Recognition of an ADP ribosyltransferase domain by a minibinder

The target, an ADP ribosyltransferase domain-containing protein from Adineta steineri: MWATCRSLYRENQAQLDHIDKLEEAYVACEAIKYYTGNSCLSRTVNQACHSENMRQIFEFRVYISHLHKQLVEYHEQNNKDELTSCIRLLYRGKPLSGSVLQQLIDNEGKLISMNGFLSTTVDSQVASSFHGDDQASKDSIGYKPVLFTLEIDTKIKQPYAYIATCSTKPDELEVLFSLGTIWRIKSIEVTKDLCTIELTSCNECDSQSTELLNTYTKHGCNLSSIGDILLKLGDDDEAE

The starting binder, 75 residues long: RFSPYSVKAFFFLYIMLKQQTDNEEELDKIFEKFIDKYEDLEEKYEDSDDDEEYDEEMEEAFEEFLEELEELLEK

Structure prediction before any mutation:
């Protein structure tokens, strides 16, 4: 993974120096810190997931595995705390292009898969600051402020965690989901000022590896339905 | 051609299997072998309009990959 990071930033000496320091200091139990920080790891992993370059994602498998493991551990800690064990409703605010929004509308009631790790918040007001309902964002053709509401069934063994205590941005009150979460589009309400999309969690991403293998081998139509919809909810702008 | 969602499901499968086997080196070899085959097929059909032949070869490669994974998990 470090060689891939250096290749991507080969003309940026400041980033190459940052990569050297990060490699030297890297510790598996700090994976969430690296993700929530403005590190080369968080940027390159998100870019790899967004590009869907199979080789590139595989090269980051060690970091992705550490981040996933840490989310599982924090999830277990969250279940021991009465406040975090009751998390059932999460929010994500994001401006979406007209084409992405239309894909969601055309697939209401169907399953969608998240592209990469999914960042959410327990606070609807925090989420509202991200959907871009200011005047400039509303004036952009094809872009609309969107608020996702995500309902979690507490029986689901999805690897997600409330991470505000270890995040570099604790004010965001963040709940982070691991790769490959699957959601049902429960409802979509489009108004002039805001689009609200209700998502409900789906147990298919919590299936054991054997169940997932059976899905691939026995029910190709189910895999095809899941595979037809790519949603970039977790992506930040890749400008720069 | 090969669906971009399948790429993410592929790595979700990797993460899940890594937790269930002690043989991480063999798991990595199985995954890397499939990635090599995928890249070879992408190059082979880069200038081709024959999606049906590409799909058939890709499905065969994916089935072999799943068989190797099942054998690993039975150990």
């Amino acid at each position: 993974m470090w060689a891939t990071c250096r290749s991507l930033y080969r003309e940026n000496q400041a980033q190459l120096d940052h990569i050297d320091k990060l490699e030297e200091a890297y510790v598996a139990c700090e994976a969430i810190k690296y993700y929530t920080g403005n590190s080369c790891l968080s940027r390159t992993v998100n870019q790899a997931c967004h590009s869907e370059n199979m080789r590139q994602i595989f090269e980051f498998r060690v970091y992705i595995s550490h981040l996933h493991k840490q989310l599982v551990e924090y999830h277990e800690q969250n279940n021991k705390d009465e406040l975090t064990s009751c998390i059932r409703l999460l929010y994500r605010g994001k401006p979406l292009s007209g084409s992405v929004l239309q894909q969601l509308i055309d697939n209401e009631g169907k399953l969608i898969s998240m592209n990469g790790f999914l960042s959410t918040t327990v606070d609807s007001q925090v989420a509202s600051s991200f959907h871009g309902d200011d005047q400039a964002s509303k004036d952009s053709i094809g872009y609309k402020p969107v608020l996702f509401t995500l309902e979690i069934d507490t029986k689901i063994k999805q690897p997600y965690a409330y991470i505000a205590t270890c995040s570099t941005k604790p004010d965001e009150l963040e709940v982070l989901f691991s790769l490959g979460t699957i959601w049902r589009i429960k409802s979509i309400e489009v108004t002039k000022d805001l689009c609200t999309i209700e998502l409900t969690s789906c147990n298919e991403c919590d299936s054991q590896s054997t169940e997932l293998l059976n899905t691939y081998t026995k029910h190709g139509c189910n895999l095809s339905s899941i595979g037809d919809i790519l949603l970039k909810l977790g992506d930040d702008d890749e400008a720069e | 051609r090969f669906s971009p969602y399948s790429v993410k499901a592929f790595f979700f499968l990797y993460i899940m299997l890594k937790q269930q086997t002690d043989n991480e080196e063999e798991l990595d070899k199985i995954f890397e072998k499939f990635i090599d085959k995928y890249e070879d097929l992408e190059e082979k059909y880069e200038d081709s309009d024959d999606d049906e032949e590409y799909d058939e070869e890709m499905e065969e490669a994916f089935e072999e990959f799943l068989e190797e994974l099942e054998e690993l998990l039975e150990k």

The site centred on a helical stretch of the target, where Met54, Ile57 and Phe58 offered nonpolar surface beside the positively charged Arg55 and Arg61. The binder's first helix reached from there to target Asn115 and Leu179, while its second brought acidic side chains to the arginines. All structures and binding effects here came from computer prediction, not laboratory testing.

Each candidate carried swaps in the binder and was compared with the baseline, the best design so far. The pose shifted every time, so contacts could also change away from the swaps.

1. E56K and E59A replaced third-helix glutamates that had no steady hold on the target. Predicted binding verdict: steady. Neither new residue made lasting contact, which probably explained the indifference.

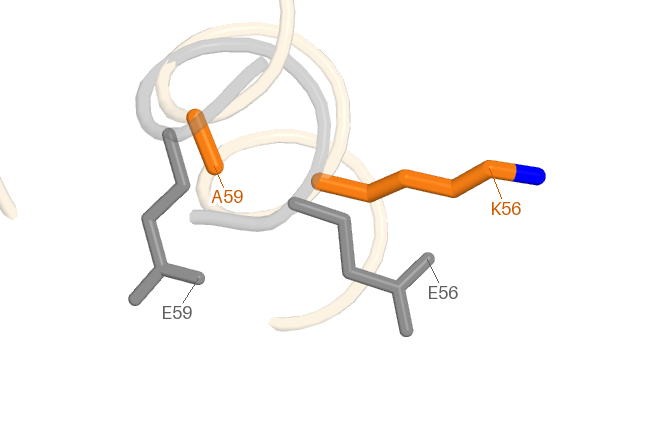
E59A and E56K, with old side chains gray and new ones orange; target residues, blue in close-ups, are too distant to appear. Each close-up shows one of several predicted models, with close polar atoms joined by dashes; the text counts only contacts that most of the models share.

2. Y5A, L17M and L73I altered a tyrosine grazing target Glu52 and Leu230, and two leucines without stable contacts. With these swaps, predicted affinity held steady. Ala5 met target Gly227 and Met17 met Leu213, apparently peripheral contacts.

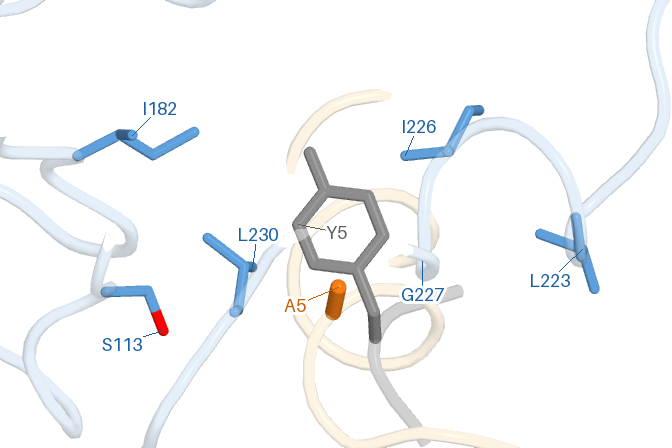
Y5A with target Leu223, Gly227 and Leu230.

3. K18Q, D28Q and E39S removed charges: Lys18 had touched target Ser65, while Asp28 and Glu39 had formed salt bridges with target Arg61 and Arg55. Modelling placed the candidate below the baseline. Gln18 lost contact, both bridges became hydrogen bonds, and binder Glu32 lost its bridge to Arg55. Weaker charge pairing overall was a plausible cause.

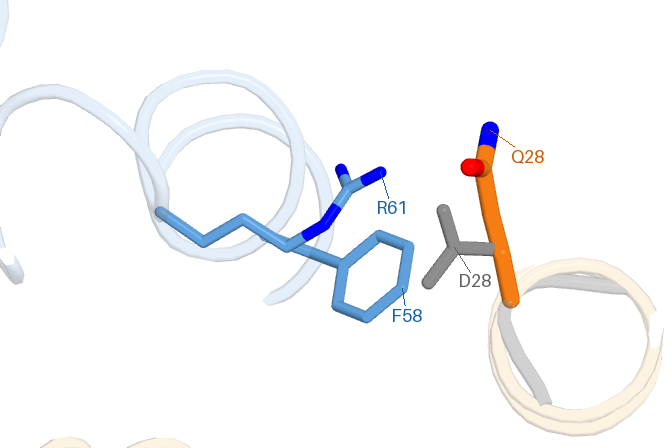
D28Q with target Phe58 and Arg61, the old binder overlaid on the new pose.

4. K8R and I35V changed a lysine against target Asn115 and an isoleucine against Met54, Arg55 and Phe58. The computed binding verdict was no real change. Val35 kept those partners. Arg8 paired with target Glu52 and hydrogen-bonded to Ser113 and Asn115, without evident net benefit.

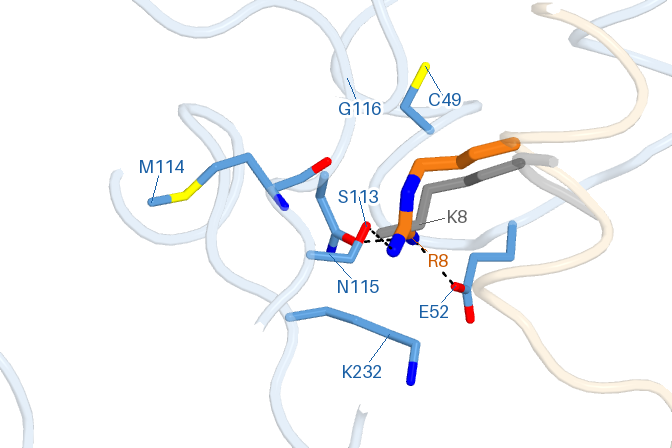
K8R with target Glu52, Ser113 and Asn115.

5. F12R and I35F replaced the ring resting on target Leu179 and enlarged the residue against Met54, Arg55 and Phe58. With both, predicted affinity fell. Arg12 found target Asp206 and the Gly180 backbone but left Leu179; Phe35 lost Arg55. Either lost nonpolar packing or crowding could have been responsible.

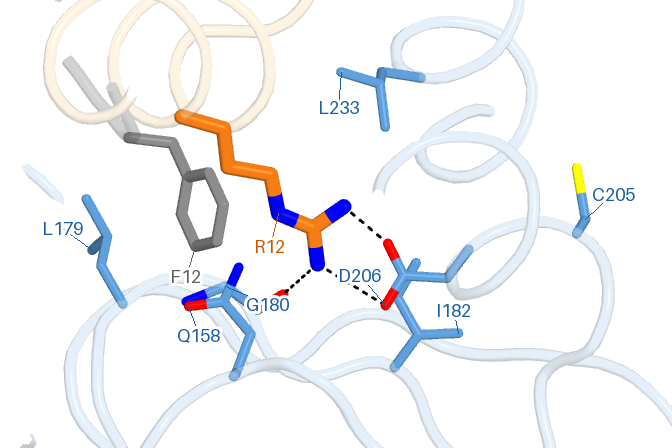
F12R with target Leu179, Gly180 and Asp206.

6. E32L and Y38R changed a glutamate engaging target Arg55 and Phe58, and a tyrosine on Met54. The prediction put this pair level with the baseline. Leu32 still touched Phe58 and Arg38 still touched Met54. The lost salt bridge seemed dispensable, perhaps because binder Asp36 and Glu39 still served Arg55.

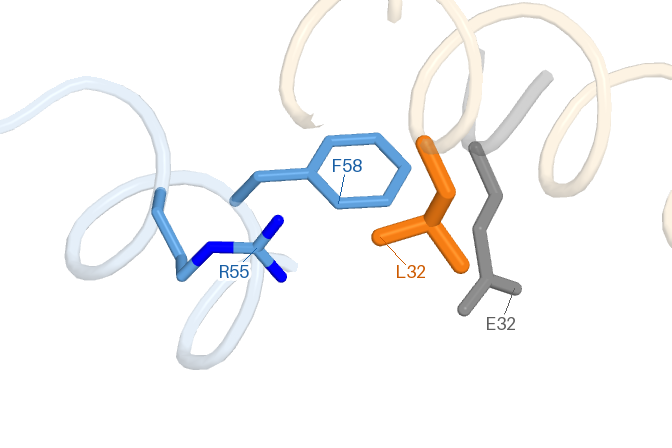
E32L with target Arg55 and Phe58.

7. Y5K, V7Q and F11Y altered the loosely touching Tyr5, a valine against target Glu52, Met54 and Ile57, and a phenylalanine on Ile57 and Phe58. Predicted binding verdict: much worse. Lys5 met target Asp237, Gln7 kept only Met54, and Tyr11 left Phe58 for Ile64 and Leu179. These longer, more polar residues at 7 and 11 may have fitted the nonpolar centre poorly.

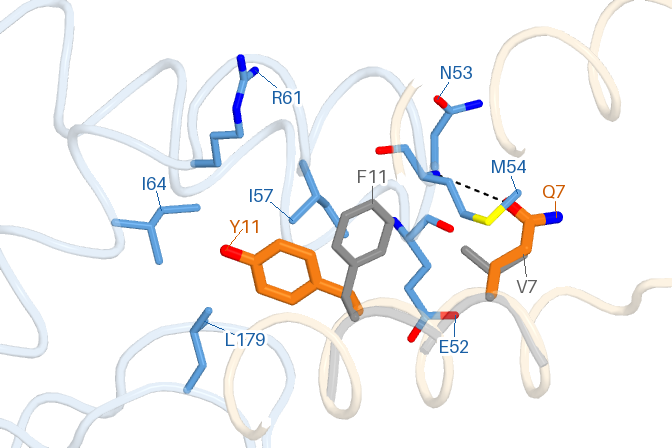
F11Y and V7Q with target Met54, Ile57 and Ile64, the old binder overlaid.

8. A9S, D28Y and F31Y changed an alanine without steady contacts, the aspartate paired with target Arg61, and a ring on Phe58. Given these swaps, expected affinity dropped sharply. Both tyrosines touched Phe58 and Ser9 stayed free, but the salt bridge vanished. The contacts did not explain so large a fall.

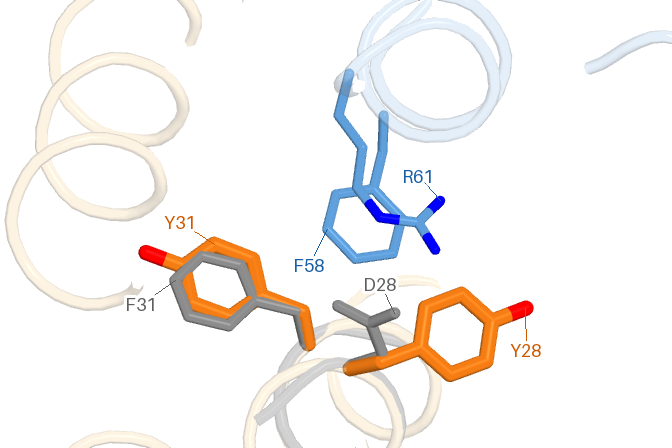
D28Y and F31Y with target Phe58 and Arg61, the old binder overlaid.

9. K8R and F11I changed the lysine on target Asn115 and the ring on Ile57 and Phe58. Modelling placed this candidate above the baseline, and both swaps were carried forward. Arg8 hydrogen-bonded to target Ser113, and Ile11 nestled against Ile57, Arg61 and Ile64. K8R had brought no gain in candidate 4, hinting that the compact isoleucine mattered, though neither swap was tested alone.

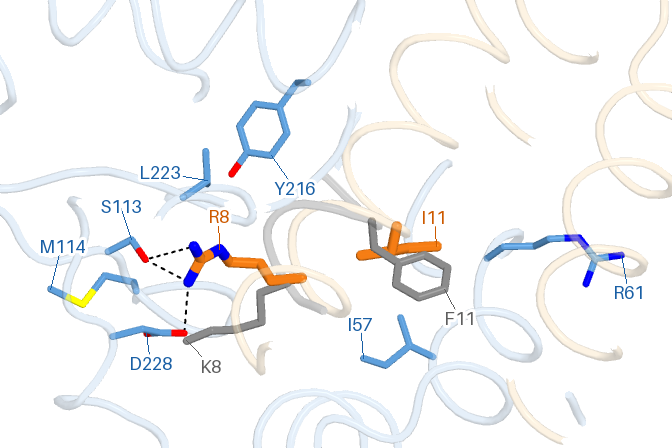
K8R and F11I with target Ile57, Arg61 and Ser113.

10. S6V, F12L and I15V altered an unengaged serine, a ring now barely reaching target Leu179, and an isoleucine on Ile64 and His68. The verdict on predicted binding was little change. Val6 brushed target Met54, Leu12 lay against Leu179, and Val15 met Ser65 and His68. Smaller nonpolar residues apparently sufficed at 12 and 15.

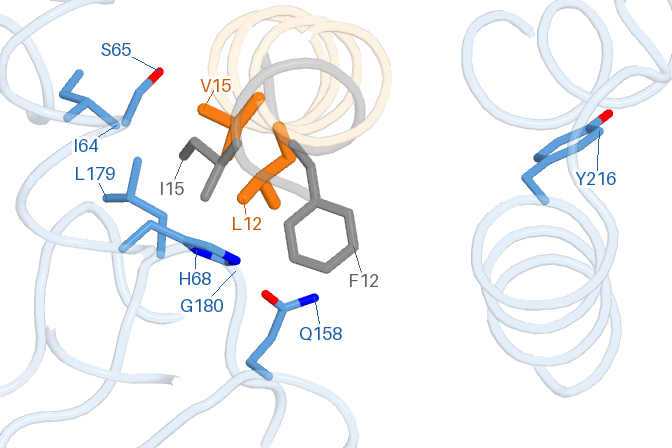
I15V and F12L with target Ser65, His68 and Leu179.

11. A9S, Y14M and I35F changed an alanine now on target Tyr216, a tyrosine on Phe58 and Arg61, and the isoleucine spanning Met54, Arg55 and Phe58. With this set, predicted affinity fell steeply. Ser9 moved to target Leu230; the others kept their partners, but binder Val7 lost Met54 and Ile11 lost Arg61. A9S and I35F had each appeared in an earlier setback, leaving both suspect.

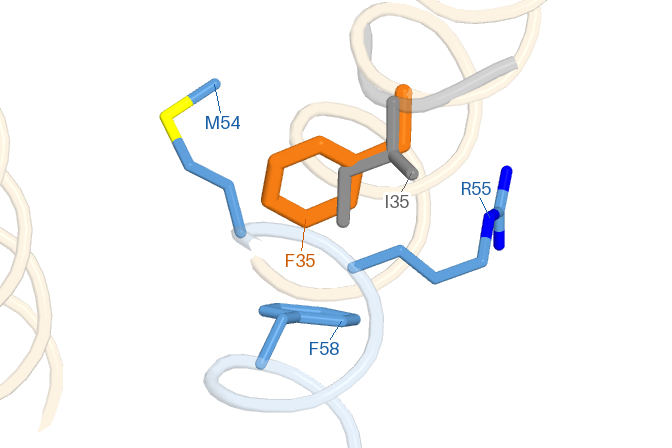
I35F with target Met54, Arg55 and Phe58, the old binder overlaid.

12. P4D, F31W and F62E replaced residues touching target Glu52, Phe58 and His219, respectively. The computed result stood level with the baseline. Trp31 stayed on Phe58 while both new acids lost contact, suggesting that those outer contacts contributed little.

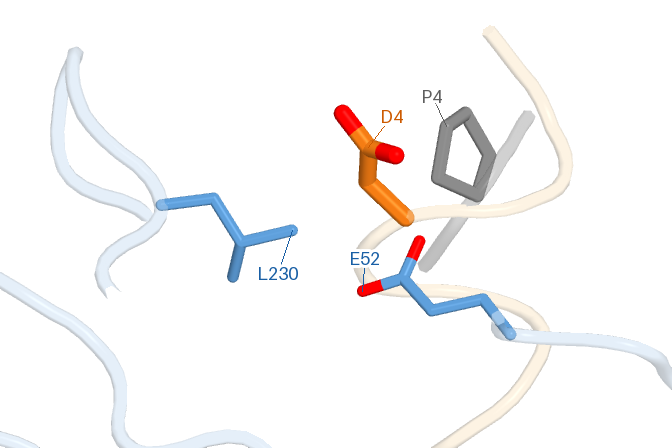
P4D with target Glu52 and Leu230.

13. F2L, V7Y and I35M changed three residues touching target Met54, with Val7 also on Glu52 and Ile57. Predicted binding verdict: worse. Leu2 only grazed the target, Tyr7 left Met54 and reached Cys49 and the Gly116 backbone, and Met35 kept the old partners. Extra bulk at 7 or 35 may have unsettled the first helix, where Tyr14 lost target Phe58.

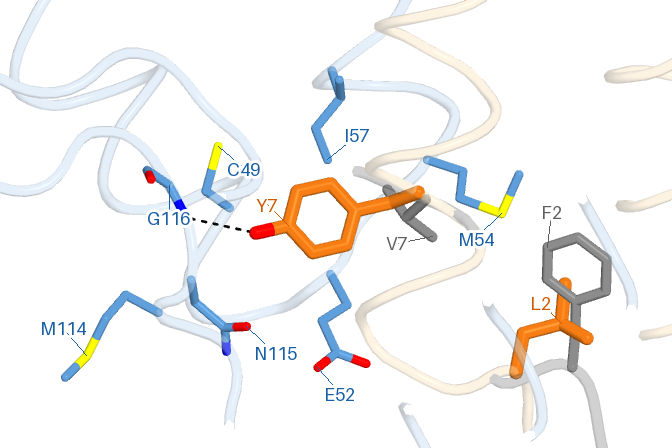
V7Y and F2L with target Cys49, Met54 and Gly116, the old binder overlaid.

14. V7N, R8G and D28Q altered that same valine, the arginine bonded to target Ser113, and the aspartate bridging Arg61. With all three, expected affinity held steady. Asn7 retained Met54 and Ile57 and hydrogen-bonded to target Ala48, Ser51 and Asn53. The Gly8 backbone bonded to Asn115, and Gln28 touched Phe58. The new bonds perhaps offset the losses, and a short polar residue seemed acceptable at 7.

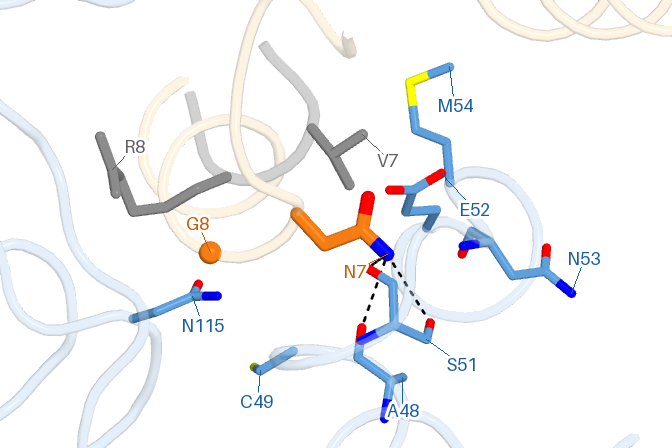
V7N and R8G with target Ala48, Ser51, Asn53 and Asn115.

15. I35V and D36N trimmed the isoleucine beside target Phe58 and neutralized an aspartate paired with Arg55. Modelling again left the candidate even with the baseline. Val35 preserved the packing and Asn36 hydrogen-bonded to Arg55, probably an adequate substitute with binder Glu39 nearby.

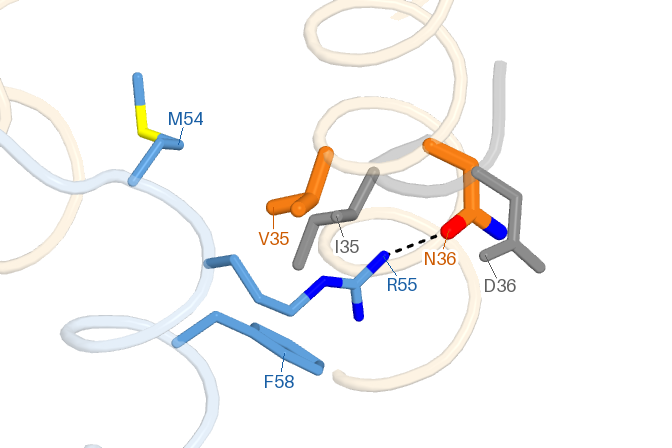
I35V and D36N with target Met54, Arg55 and Phe58.

16. P4S, K18Y and E56K changed a proline on target Glu52, a lysine barely reaching Ser65, and a glutamate without steady contacts. Predicted binding verdict: improved, and all three entered the baseline. Ser4 stayed on Glu52 and Lys56 remained unengaged. Tyr18 lay against target Ser65 and His66 and hydrogen-bonded to the histidine, making it the likeliest contributor, though it was not isolated.

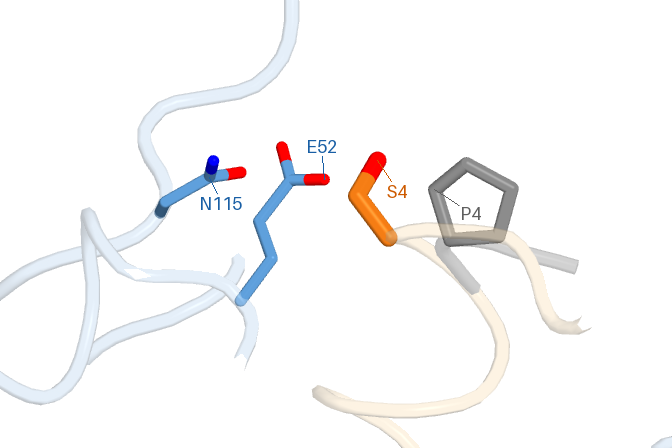
P4S with target Glu52 and Asn115, the old binder overlaid.

17. R8H and F10H replaced an arginine now hydrogen-bonded to target Ser113 and Asn115, and a ring on Met54. With both histidines, predicted affinity declined. His8 touched Asn115 without those bonds, His10 stayed on Met54, and binder Tyr18 lost target His66. Since glycine had been tolerated at 8, the more polar ring at 10 or the shifted pose may have mattered more.

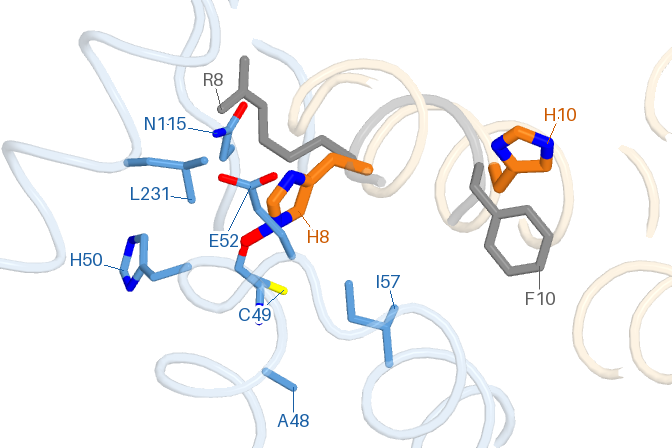
R8H and F10H with target Glu52, Ile57 and Asn115, the old binder overlaid.

18. R1S and F12L changed the unengaged first residue and the ring on target Leu179 and Gly180. The prediction placed them level with the baseline. Ser1 stayed free and Leu12 kept Leu179, again suggesting that nonpolar character sufficed at 12.

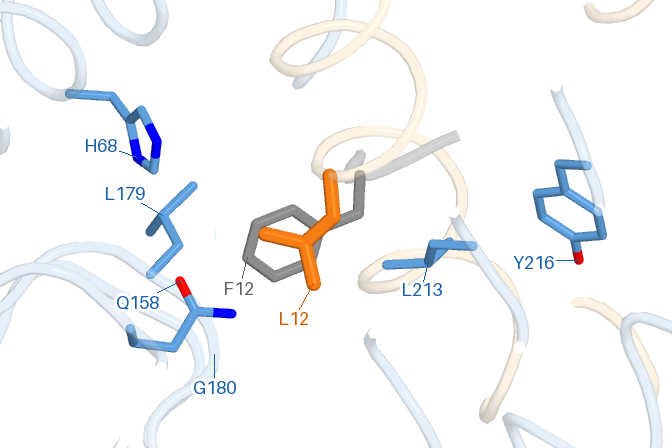
F12L with target Leu179 and Gly180.

The best design was candidate 16, which carried P4S, K8R, F11I, K18Y and E56K and had a confidently predicted interface: RFSSYSVRAFIFLYIMLYQQTDNEEELDKIFEKFIDKYEDLEEKYEDSDDDEEYDKEMEEAFEEFLEELEELLEK

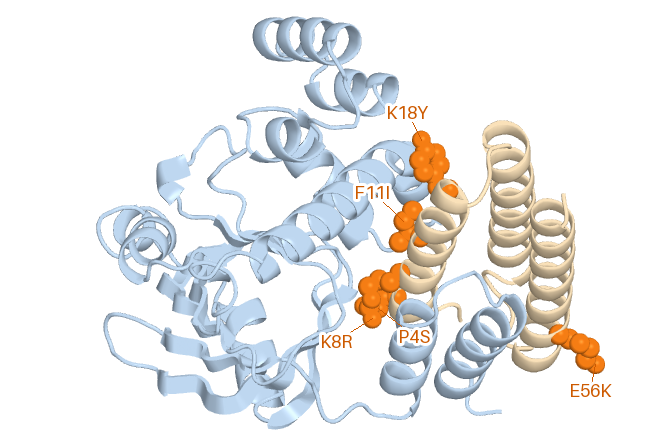
The final complex, target pale blue and binder pale orange, with side chains changed from the start as orange spheres.

The predictions favored nonpolar cover for target Met54, Ile57 and Phe58: a small residue at binder position 7, isoleucine at 11, isoleucine or valine at 35, and aromatic rings at 10, 14 and 31. Around this centre they favored phenylalanine or leucine at 12 against target Leu179, tyrosine at 18 against His66, and arginine at 8 near Ser113, although that arginine was replaceable. Acids at binder positions 28, 32, 36 and 39 suited the target's arginines, and losing one was sometimes tolerated. The changes to avoid, each seen only alongside other swaps, were larger residues at 7 or 35, serine at 9, polar replacements at 10, 11 or 12, tyrosines at 28 and 31, and the loss of several salt bridges together.